# Mutating a minibinder against bacterial DNA polymerase subunit beta

The starting design is an 86-residue minibinder that rests its first and fifth helices against a largely helical surface of bacterial DNA polymerase subunit beta. All structures and binding effects here are computed rather than measured, and may be mistaken.

Target sequence: MNRHAIEKLLAAHRAELGALGVRALSVFGSVARNEAGPQSDVDLLVEFEGTADFDRYMDLKFYLEDLLGRRVDLVTRGALRPRLQQIVEREAVRVA

Starting binder sequence: RNYFPRMIEQGLIDEELLEKMLADPEIAELLEKLKEAGFPMDENGFPLLGKPNSKEFLDAFGGDEEKAAEFMKKFGQILLAYFESQ

The two are predicted to dock like this:
Amino acid sequence: MNRHAIEKLLAAHRAELGALGVRALSVFGSVARNEAGPQSDVDLLVEFEGTADFDRYMDLKFYLEDLLGRRVDLVTRGALRPRLQQIVEREAVRVA
Amino acid sequence: RNYFPRMIEQGLIDEELLEKMLADPEIAELLEKLKEAGFPMDENGFPLLGKPNSKEFLDAFGGDEEKAAEFMKKFGQILLAYFESQ
């Protein structure tokens, strides 16, 4: 599934994402660069409404995995390490 | 929503996570108490937590919902920090 297909699918499920506490969701990594293979993990950056907690994080991760049919590496904005910060600044694309 | 079995199936619970959990003396003591009380554990000694505040989990705290919630909050913080560091 390429970036465009992921953007379209997530946009169609914006209400469900909102119910899970998602304020913003962006793709980065190989999907954002259009270099992902058919079995590539999907790197997503999330901003939650309010405080992130483990239940919200895992509920969202598995919801997205079920929706996308792929493993999802989910990162919160507050947890961005310097290396990931550079990648996100260069290539992240808002998808919801 | 029982995400712990799915975490185990995907290999998200590993030796490094268990080490970080056991490094916290409150978490380590509570895990030992759960094991002694017969709370179900996986093959690595990780508790098979269902939903937060499951009956089995609350029983480990003597039905004290506030203490159980406090533990789950701290436990969840360790888990979240670990997964975000990967």
């Amino acid at each position: 599934m390429n970036r465009h297909a992921i953007e379209k699918l997530l946009a169609a499920h914006r209400a469900e994402l909102g119910a899970l506490g998602v304020r913003a969701l962006s793709v980065f990594g190989s999907v954002a660069r259009n270099e992902a293979g058919p079995q590539s993990d999907v790197d997503l950056l999330v901003e939650f409404e309010g405080t992130a907690d483990f239940d919200r994080y895992m509920d969202l991760k598995f919801y997205l995995e079920d929706l996308l049919g792929r493993r999802v590496d989910l990162v919160t904005r507050g947890a961005l390490r310097p290396r990931l910060q550079q990648i996100v600044e260069r290539e992240a694309v808002r998808v919801a | 929503r029982n995400y712990f079995p799915r975490m185990i199936e995907q290999g998200l619970i590993d030796e490094e996570l268990l080490e970080k959990m056991l490094a916290d003396p409150e978490i380590a003591e509570l895990l030992e108490k759960l094991k002694e009380a017969g709370f179900p554990m996986d093959e690595n000694g990780f508790p098979l937590l269902g939903k937060p505040n499951s009956k089995e989990f609350l029983d480990a705290f003597g039905g004290d919902e506030e203490k159980a919630a406090e533990f789950m909050k701290k436990f969840g913080q360790i888990l979240l920090a670990y997964f975000e560091s990967q």

Binder Y3, F4 and M7 in helix 1 join L79, L80 and F83 in helix 5 to cover a hydrophobic patch formed by target F54, Y57, M58 and F62. At its edges, binder R1, R6 and Q10 meet acidic side chains, while E84 and S85 reach target T76 and R81, respectively. Each variant is made from the current lead, initially this design, and its mutations are kept only if it takes over.

## Q10F, L12N and F83Y

Binder Q10 hydrogen-bonds to target E65 and lies against R71, loop residue L12 grazes the target, and F83 covers target F54, Y57 and M58. The variant carrying Q10F, L12N and F83Y scores far below the starting design and has no reliable pose. A lost hydrogen bond or added polarity near the patch could be responsible, but the effects cannot be separated.

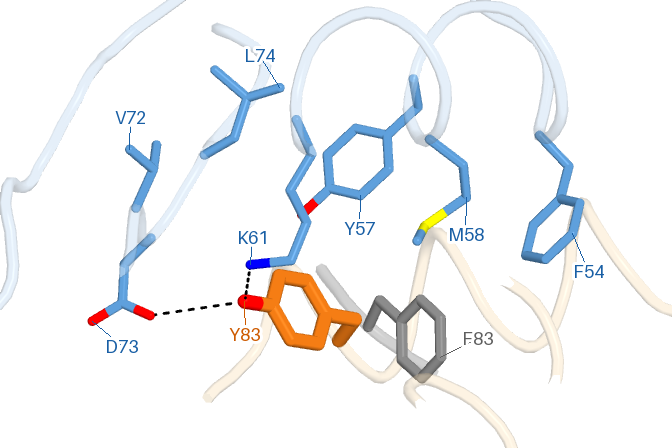
F83Y is shown with the old side chain in gray, the new one in orange and target residues, including F54, Y57 and M58, in blue. These views use one predicted model apiece and draw its polar contacts as dashes; the text goes by what most predictions agree on, which may be fewer bonds.

## L79F

L79F enlarges a helix 5 residue that rests on target F54. The variant scores level with the current lead. The ring also reaches target M58, and binder M72 and F75 now touch F54. However, binder F83 loses target F54 and M58, and L80 loses target A52, suggesting that packing is merely redistributed.

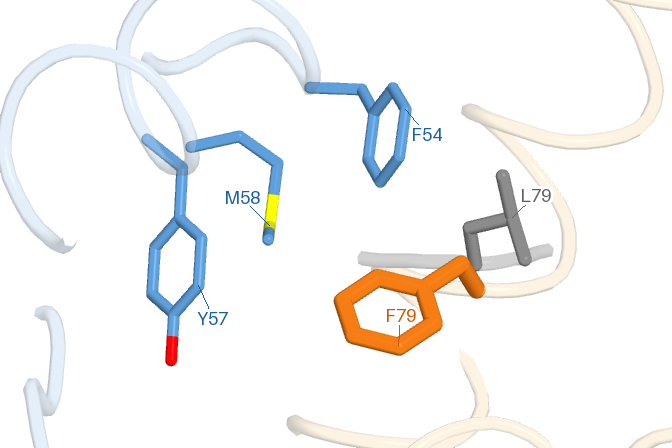
L79F is shown beside target F54, Y57 and M58.

## R6H, P52R and L80V

R6H replaces an arginine that lies on target F62 and forms salt bridges with E65 and D66. P52R alters a loop without steady target contact, and L80V shortens a side chain touching target A52, D53, F54 and Y57. Together they are predicted to destabilize the complex greatly. No dependable pose emerges; weaker charge pairing and shorter hydrophobic reach are both plausible causes.

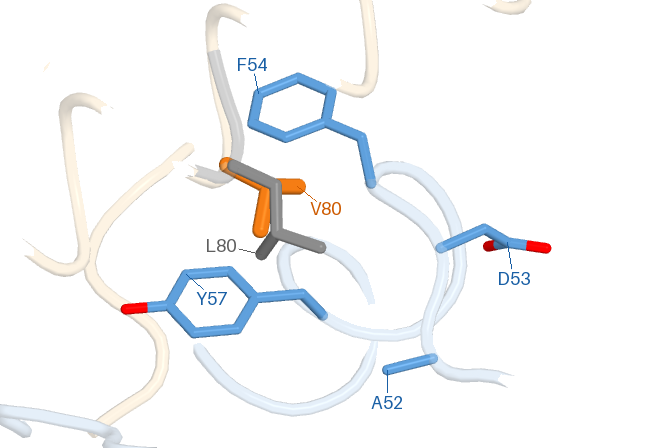
L80V is overlaid on the earlier pose near target A52, D53, F54 and Y57.

## M7Y

Binder M7, in helix 1, fits among target F54, M58 and F62. M7Y underperforms the current lead in silico, and its placement is uncertain. Flexible methionine probably suits this hydrophobic space better than a rigid ring bearing a hydroxyl.

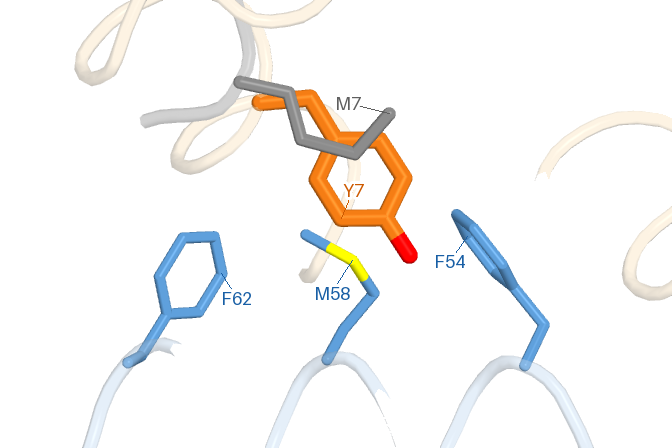
M7Y appears with target F54, M58 and F62.

## R1K, R6H and F83K

R1K and R6H alter the binder's salt-bridge partners for target D59, E65 and D66, while F83K replaces the ring on target F54, Y57 and M58. This combination scores far below the current lead, with no convincing binding mode. Placing lysine's charge against the hydrophobic patch may be costly, as may losing R6, but neither effect is isolated.

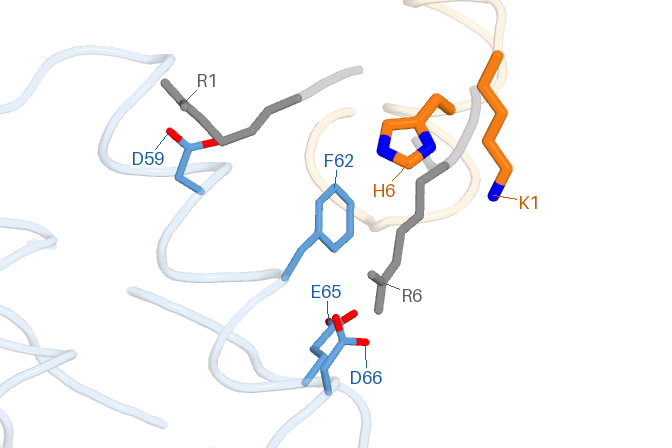
R1K and R6H are overlaid on the earlier pose beside target D59, F62, E65 and D66.

## Y3L

In helix 1, Y3 touches target F54, M58 and F62 and hydrogen-bonds to D55. Y3L is predicted to destabilize the complex relative to the current lead. Its contacts cannot be assigned reliably, though leucine's branched shape may fit this site poorly.

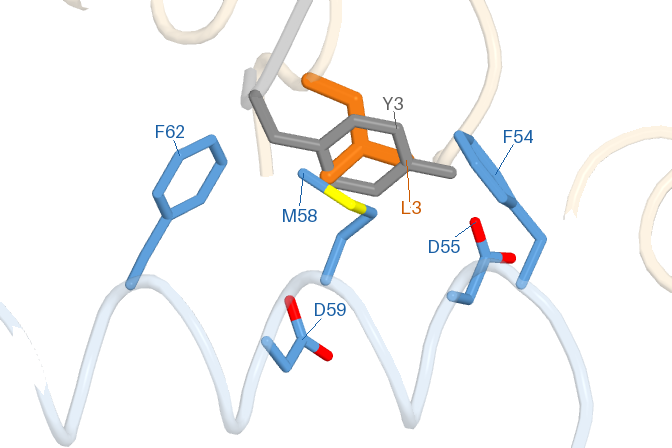
Y3L is shown with target F54, D55, M58, D59 and F62.

## L12W

L12W enlarges a binder loop residue that only brushes target M58, K61 and F62. The variant scores below the current lead. Without a trustworthy pose the cause is unclear, but the interface edge may lack room for an indole.

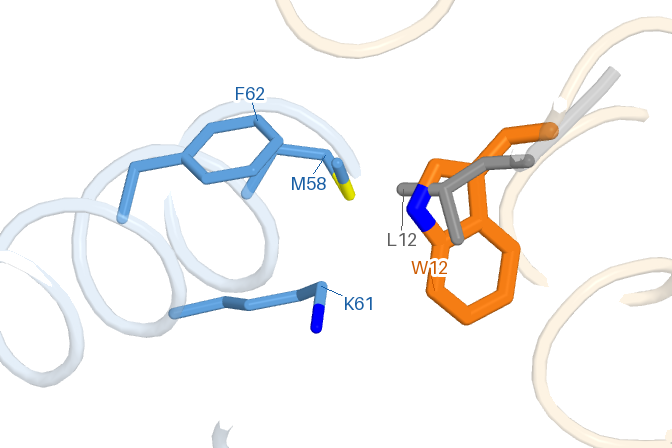
L12W appears beside target M58, K61 and F62.

## E84R

E84R reverses the charge of a helix 5 residue that hydrogen-bonds to target T76 and touches A79. Predicted stability is essentially unchanged. Arginine contacts target Y57, T76 and A79 and bonds to T76 backbone to backbone. Binder F83 gains a backbone hydrogen bond to target Y57 but leaves M58, and binder S85 loses its bond to target R81, so gains and losses may cancel.

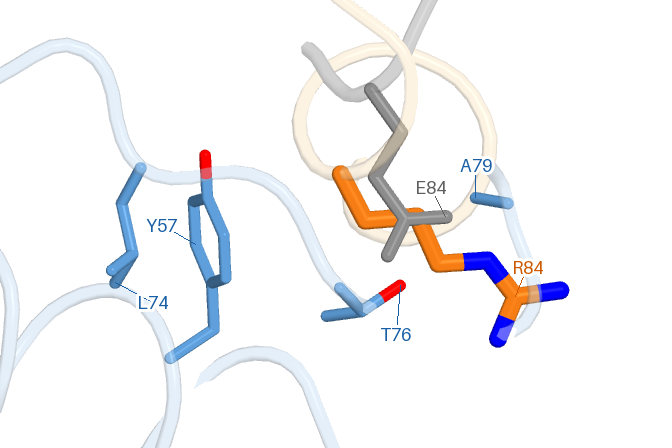
E84R is shown with target Y57, L74, T76 and A79.

## R6W

R6W alone replaces the binder arginine that crosses target F62 to pair with E65 and D66. In silico, it badly underperforms the current lead and finds no reliable pose. Tryptophan offers ample packing surface but no charge, which suggests that the salt bridges matter.

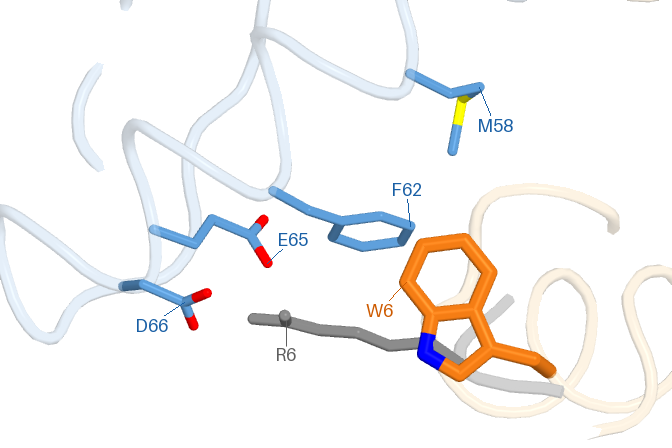
R6W is overlaid on the earlier pose near target M58, F62, E65 and D66.

## R1F

The binder's terminal R1 forms a salt bridge with target D59. With R1F, the design scores about the same as the current lead. Phenylalanine scarcely reaches D59, and binder L80 loses target A52. This salt bridge seems dispensable, perhaps because the chain end is mobile and solvated.

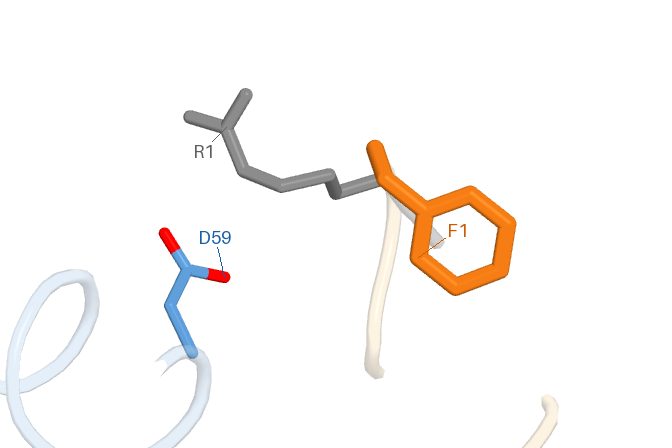
R1F appears beside target D59.

## N44S

N44S changes a binder loop residue with no persistent target contact. The variant performs on a par with the current lead in silico. Serine likewise stays off the target, and the loss of binder L80's contact with target A52 and binder S85's bond to target R81 has no evident cost.

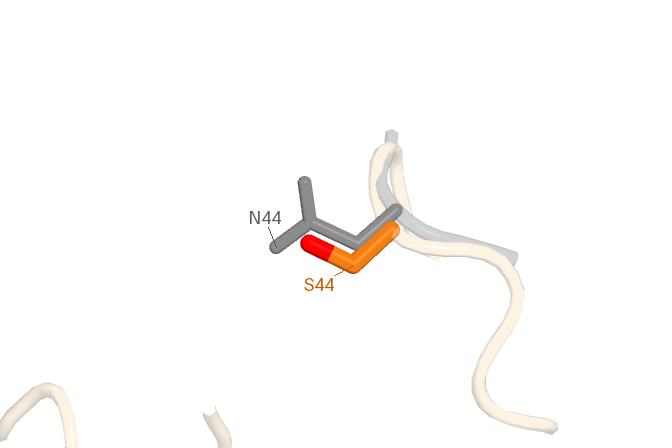
N44S is shown with no target residue close enough to draw.

## R6E

R6E puts an acid where the binder's arginine meets target F62, E65 and D66. A large destabilization of the complex is predicted, and no credible pose remains. Glutamate would be expected to repel the target's carboxylates; together with R6W, this points to a need for positive charge here.

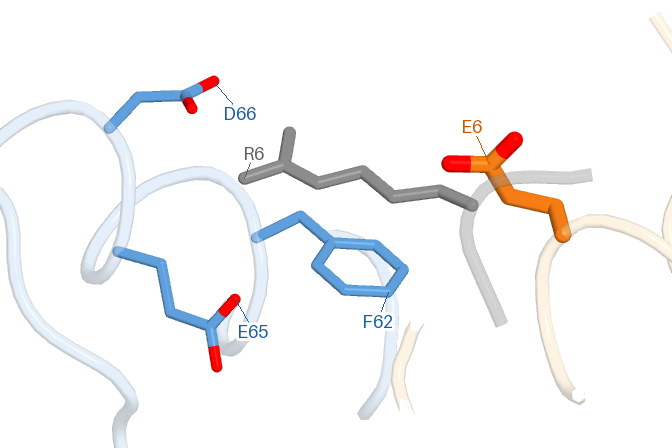
R6E is overlaid on the earlier pose beside target F62, E65 and D66.

## L79I

L79I swaps the binder leucine on target F54 for its isomer. The variant scores above the starting design and becomes the current lead. Isoleucine still touches F54, while binder L80 loses target A52 and binder F83 loses target F54. These contacts do not explain the gain, although branching nearer the backbone might improve the fit.

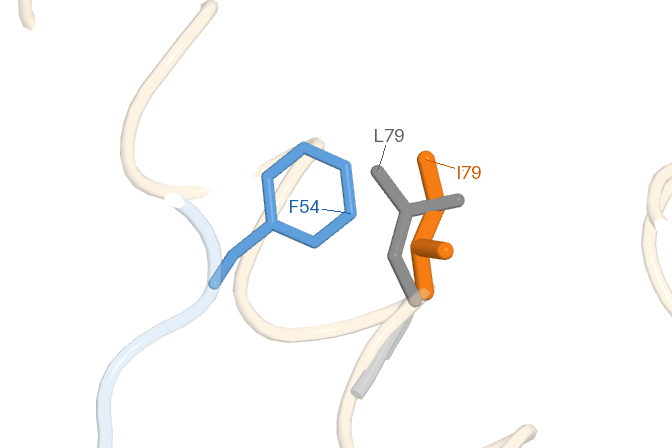
L79I is shown against target F54.

## G76L

G76L adds a side chain where helix 5 only skims target F54. It underperforms the current lead, which now carries L79I, in silico. Leucine does reach F54, and binder E84 gains target Y57, but binder F4, M7 and Q86 lose contacts with target F54, F62 and R81, respectively. The added bulk may push helix 1 out of position.

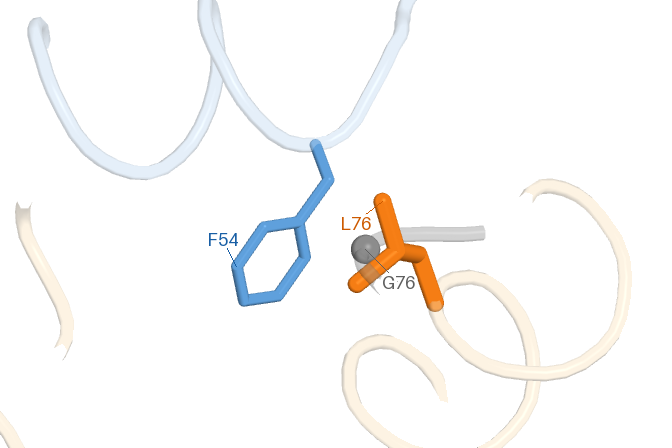
G76L appears beside target F54.

## Y3P

Y3P removes the binder tyrosine that covers target F54, M58 and F62 and hydrogen-bonds to D55. The mutation is predicted to stabilize the complex and joins L79I in the current lead. Proline retains only target F54 and M58, so the ring and its hydrogen bond are not essential. Since leucine fared worse here, albeit before L79I, the benefit may come from proline restraining the backbone at the start of helix 1.

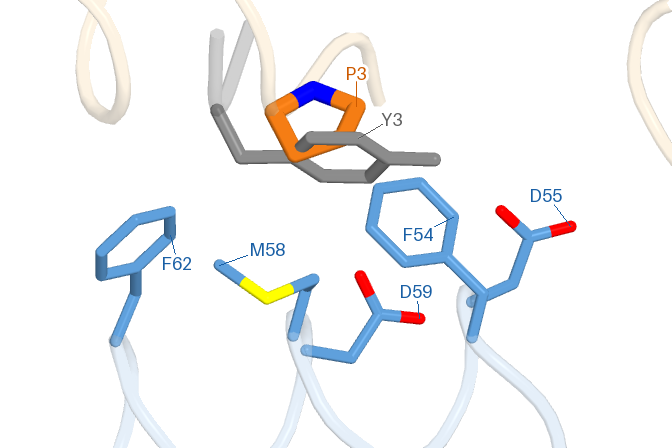
Y3P is shown with target F54, D55, M58, D59 and F62.

## R6V, Q77L and L80V

R6V removes the binder's partner for target E65 and D66, Q77L changes a helix 5 residue without steady target contact, and L80V trims the leucine on target D53, F54 and Y57. The result scores far below the current lead and cannot be placed reliably. Losing R6 could suffice, judging by its single mutations, so the other effects remain unknown.

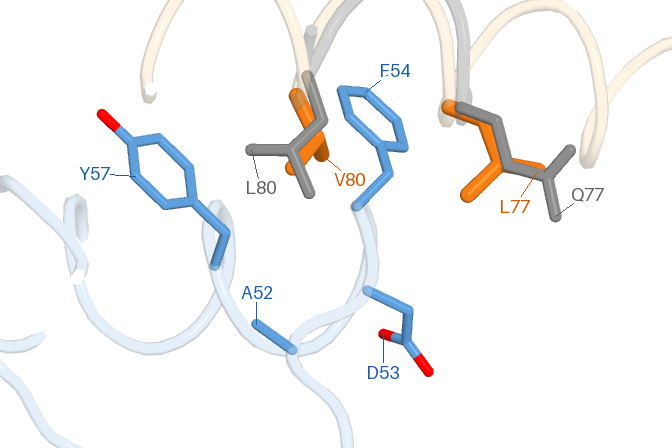
L80V and Q77L are overlaid on the earlier pose near target A52, D53, F54 and Y57.

## F4W

F4W enlarges a helix 1 ring that touches target F54. This variant scores below the current lead. Tryptophan keeps that contact, but binder L80 loses its own with F54, suggesting crowding around the target's ring.

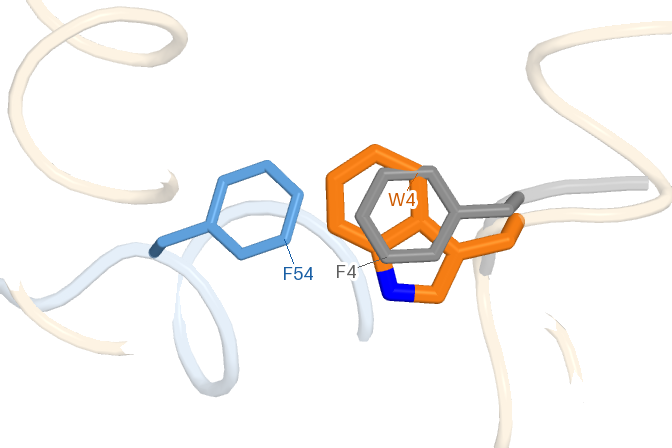
F4W appears against target F54.

## L22K, F75L and E84Q

L22K in helix 2 and F75L in helix 5 alter residues lacking steady target contact, while E84Q neutralizes the glutamate beside target T76 and A79. The variant outperforms the current lead in silico, and all three mutations are kept. Binder K22 and L75 stay off the target. Q84 retains glutamate's contacts and adds a hydrogen bond to the target T76 backbone, plausibly because an amide can donate as well as accept. That bond may help, but no mutation can be credited alone.

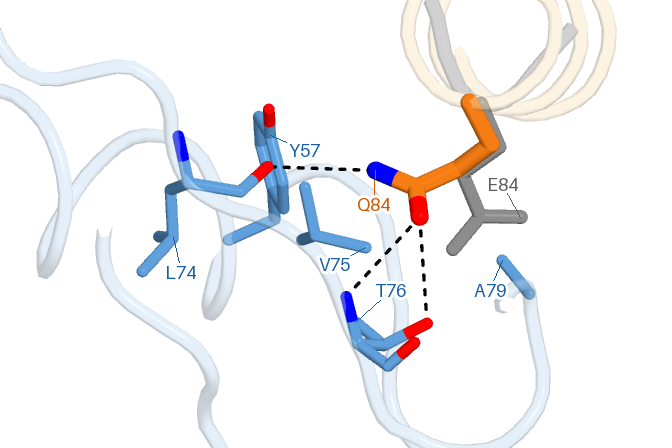
E84Q is shown with target Y57, L74, V75, T76 and A79.

## Y3P, L22K, F75L, L79I and E84Q together

The best design overall carries these five mutations, scores far above the start and has a confidently predicted interface.

Final binder sequence: RNPFPRMIEQGLIDEELLEKMKADPEIAELLEKLKEAGFPMDENGFPLLGKPNSKEFLDAFGGDEEKAAEFMKKLGQIILAYFQSQ

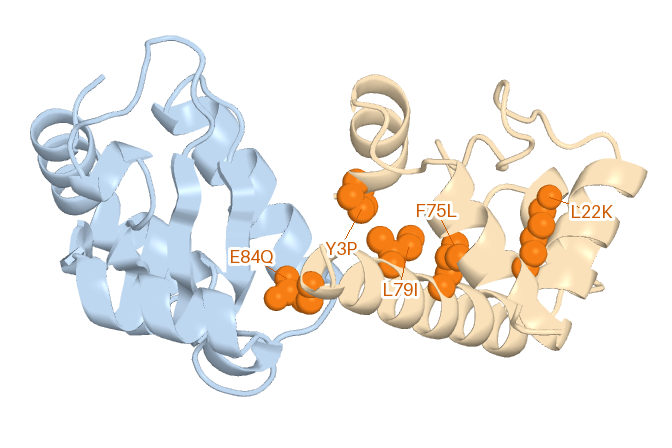
The final complex shows the target in pale blue and the binder in pale orange, with side chains that differ from the start as orange spheres.

The predictions favor a binder that covers target F54, Y57, M58 and F62 with closely fitted nonpolar side chains: proline at position 3, phenylalanine at 4, methionine at 7 and isoleucine at 79. Binder L80 and F83 complete this surface, although neither is mutated alone. At the polar edges, the clearest preference is for arginine at 6, paired with target E65 and D66. Binder Q10 and Q84 supply hydrogen bonds to target E65 and T76, and the binder's terminal backbone meets target R81; positions 1 and 84 tolerate changes of charge. The predictions disfavor replacing R6, placing leucine at 3, and adding bulk at binder positions 4, 7, 12 or 76.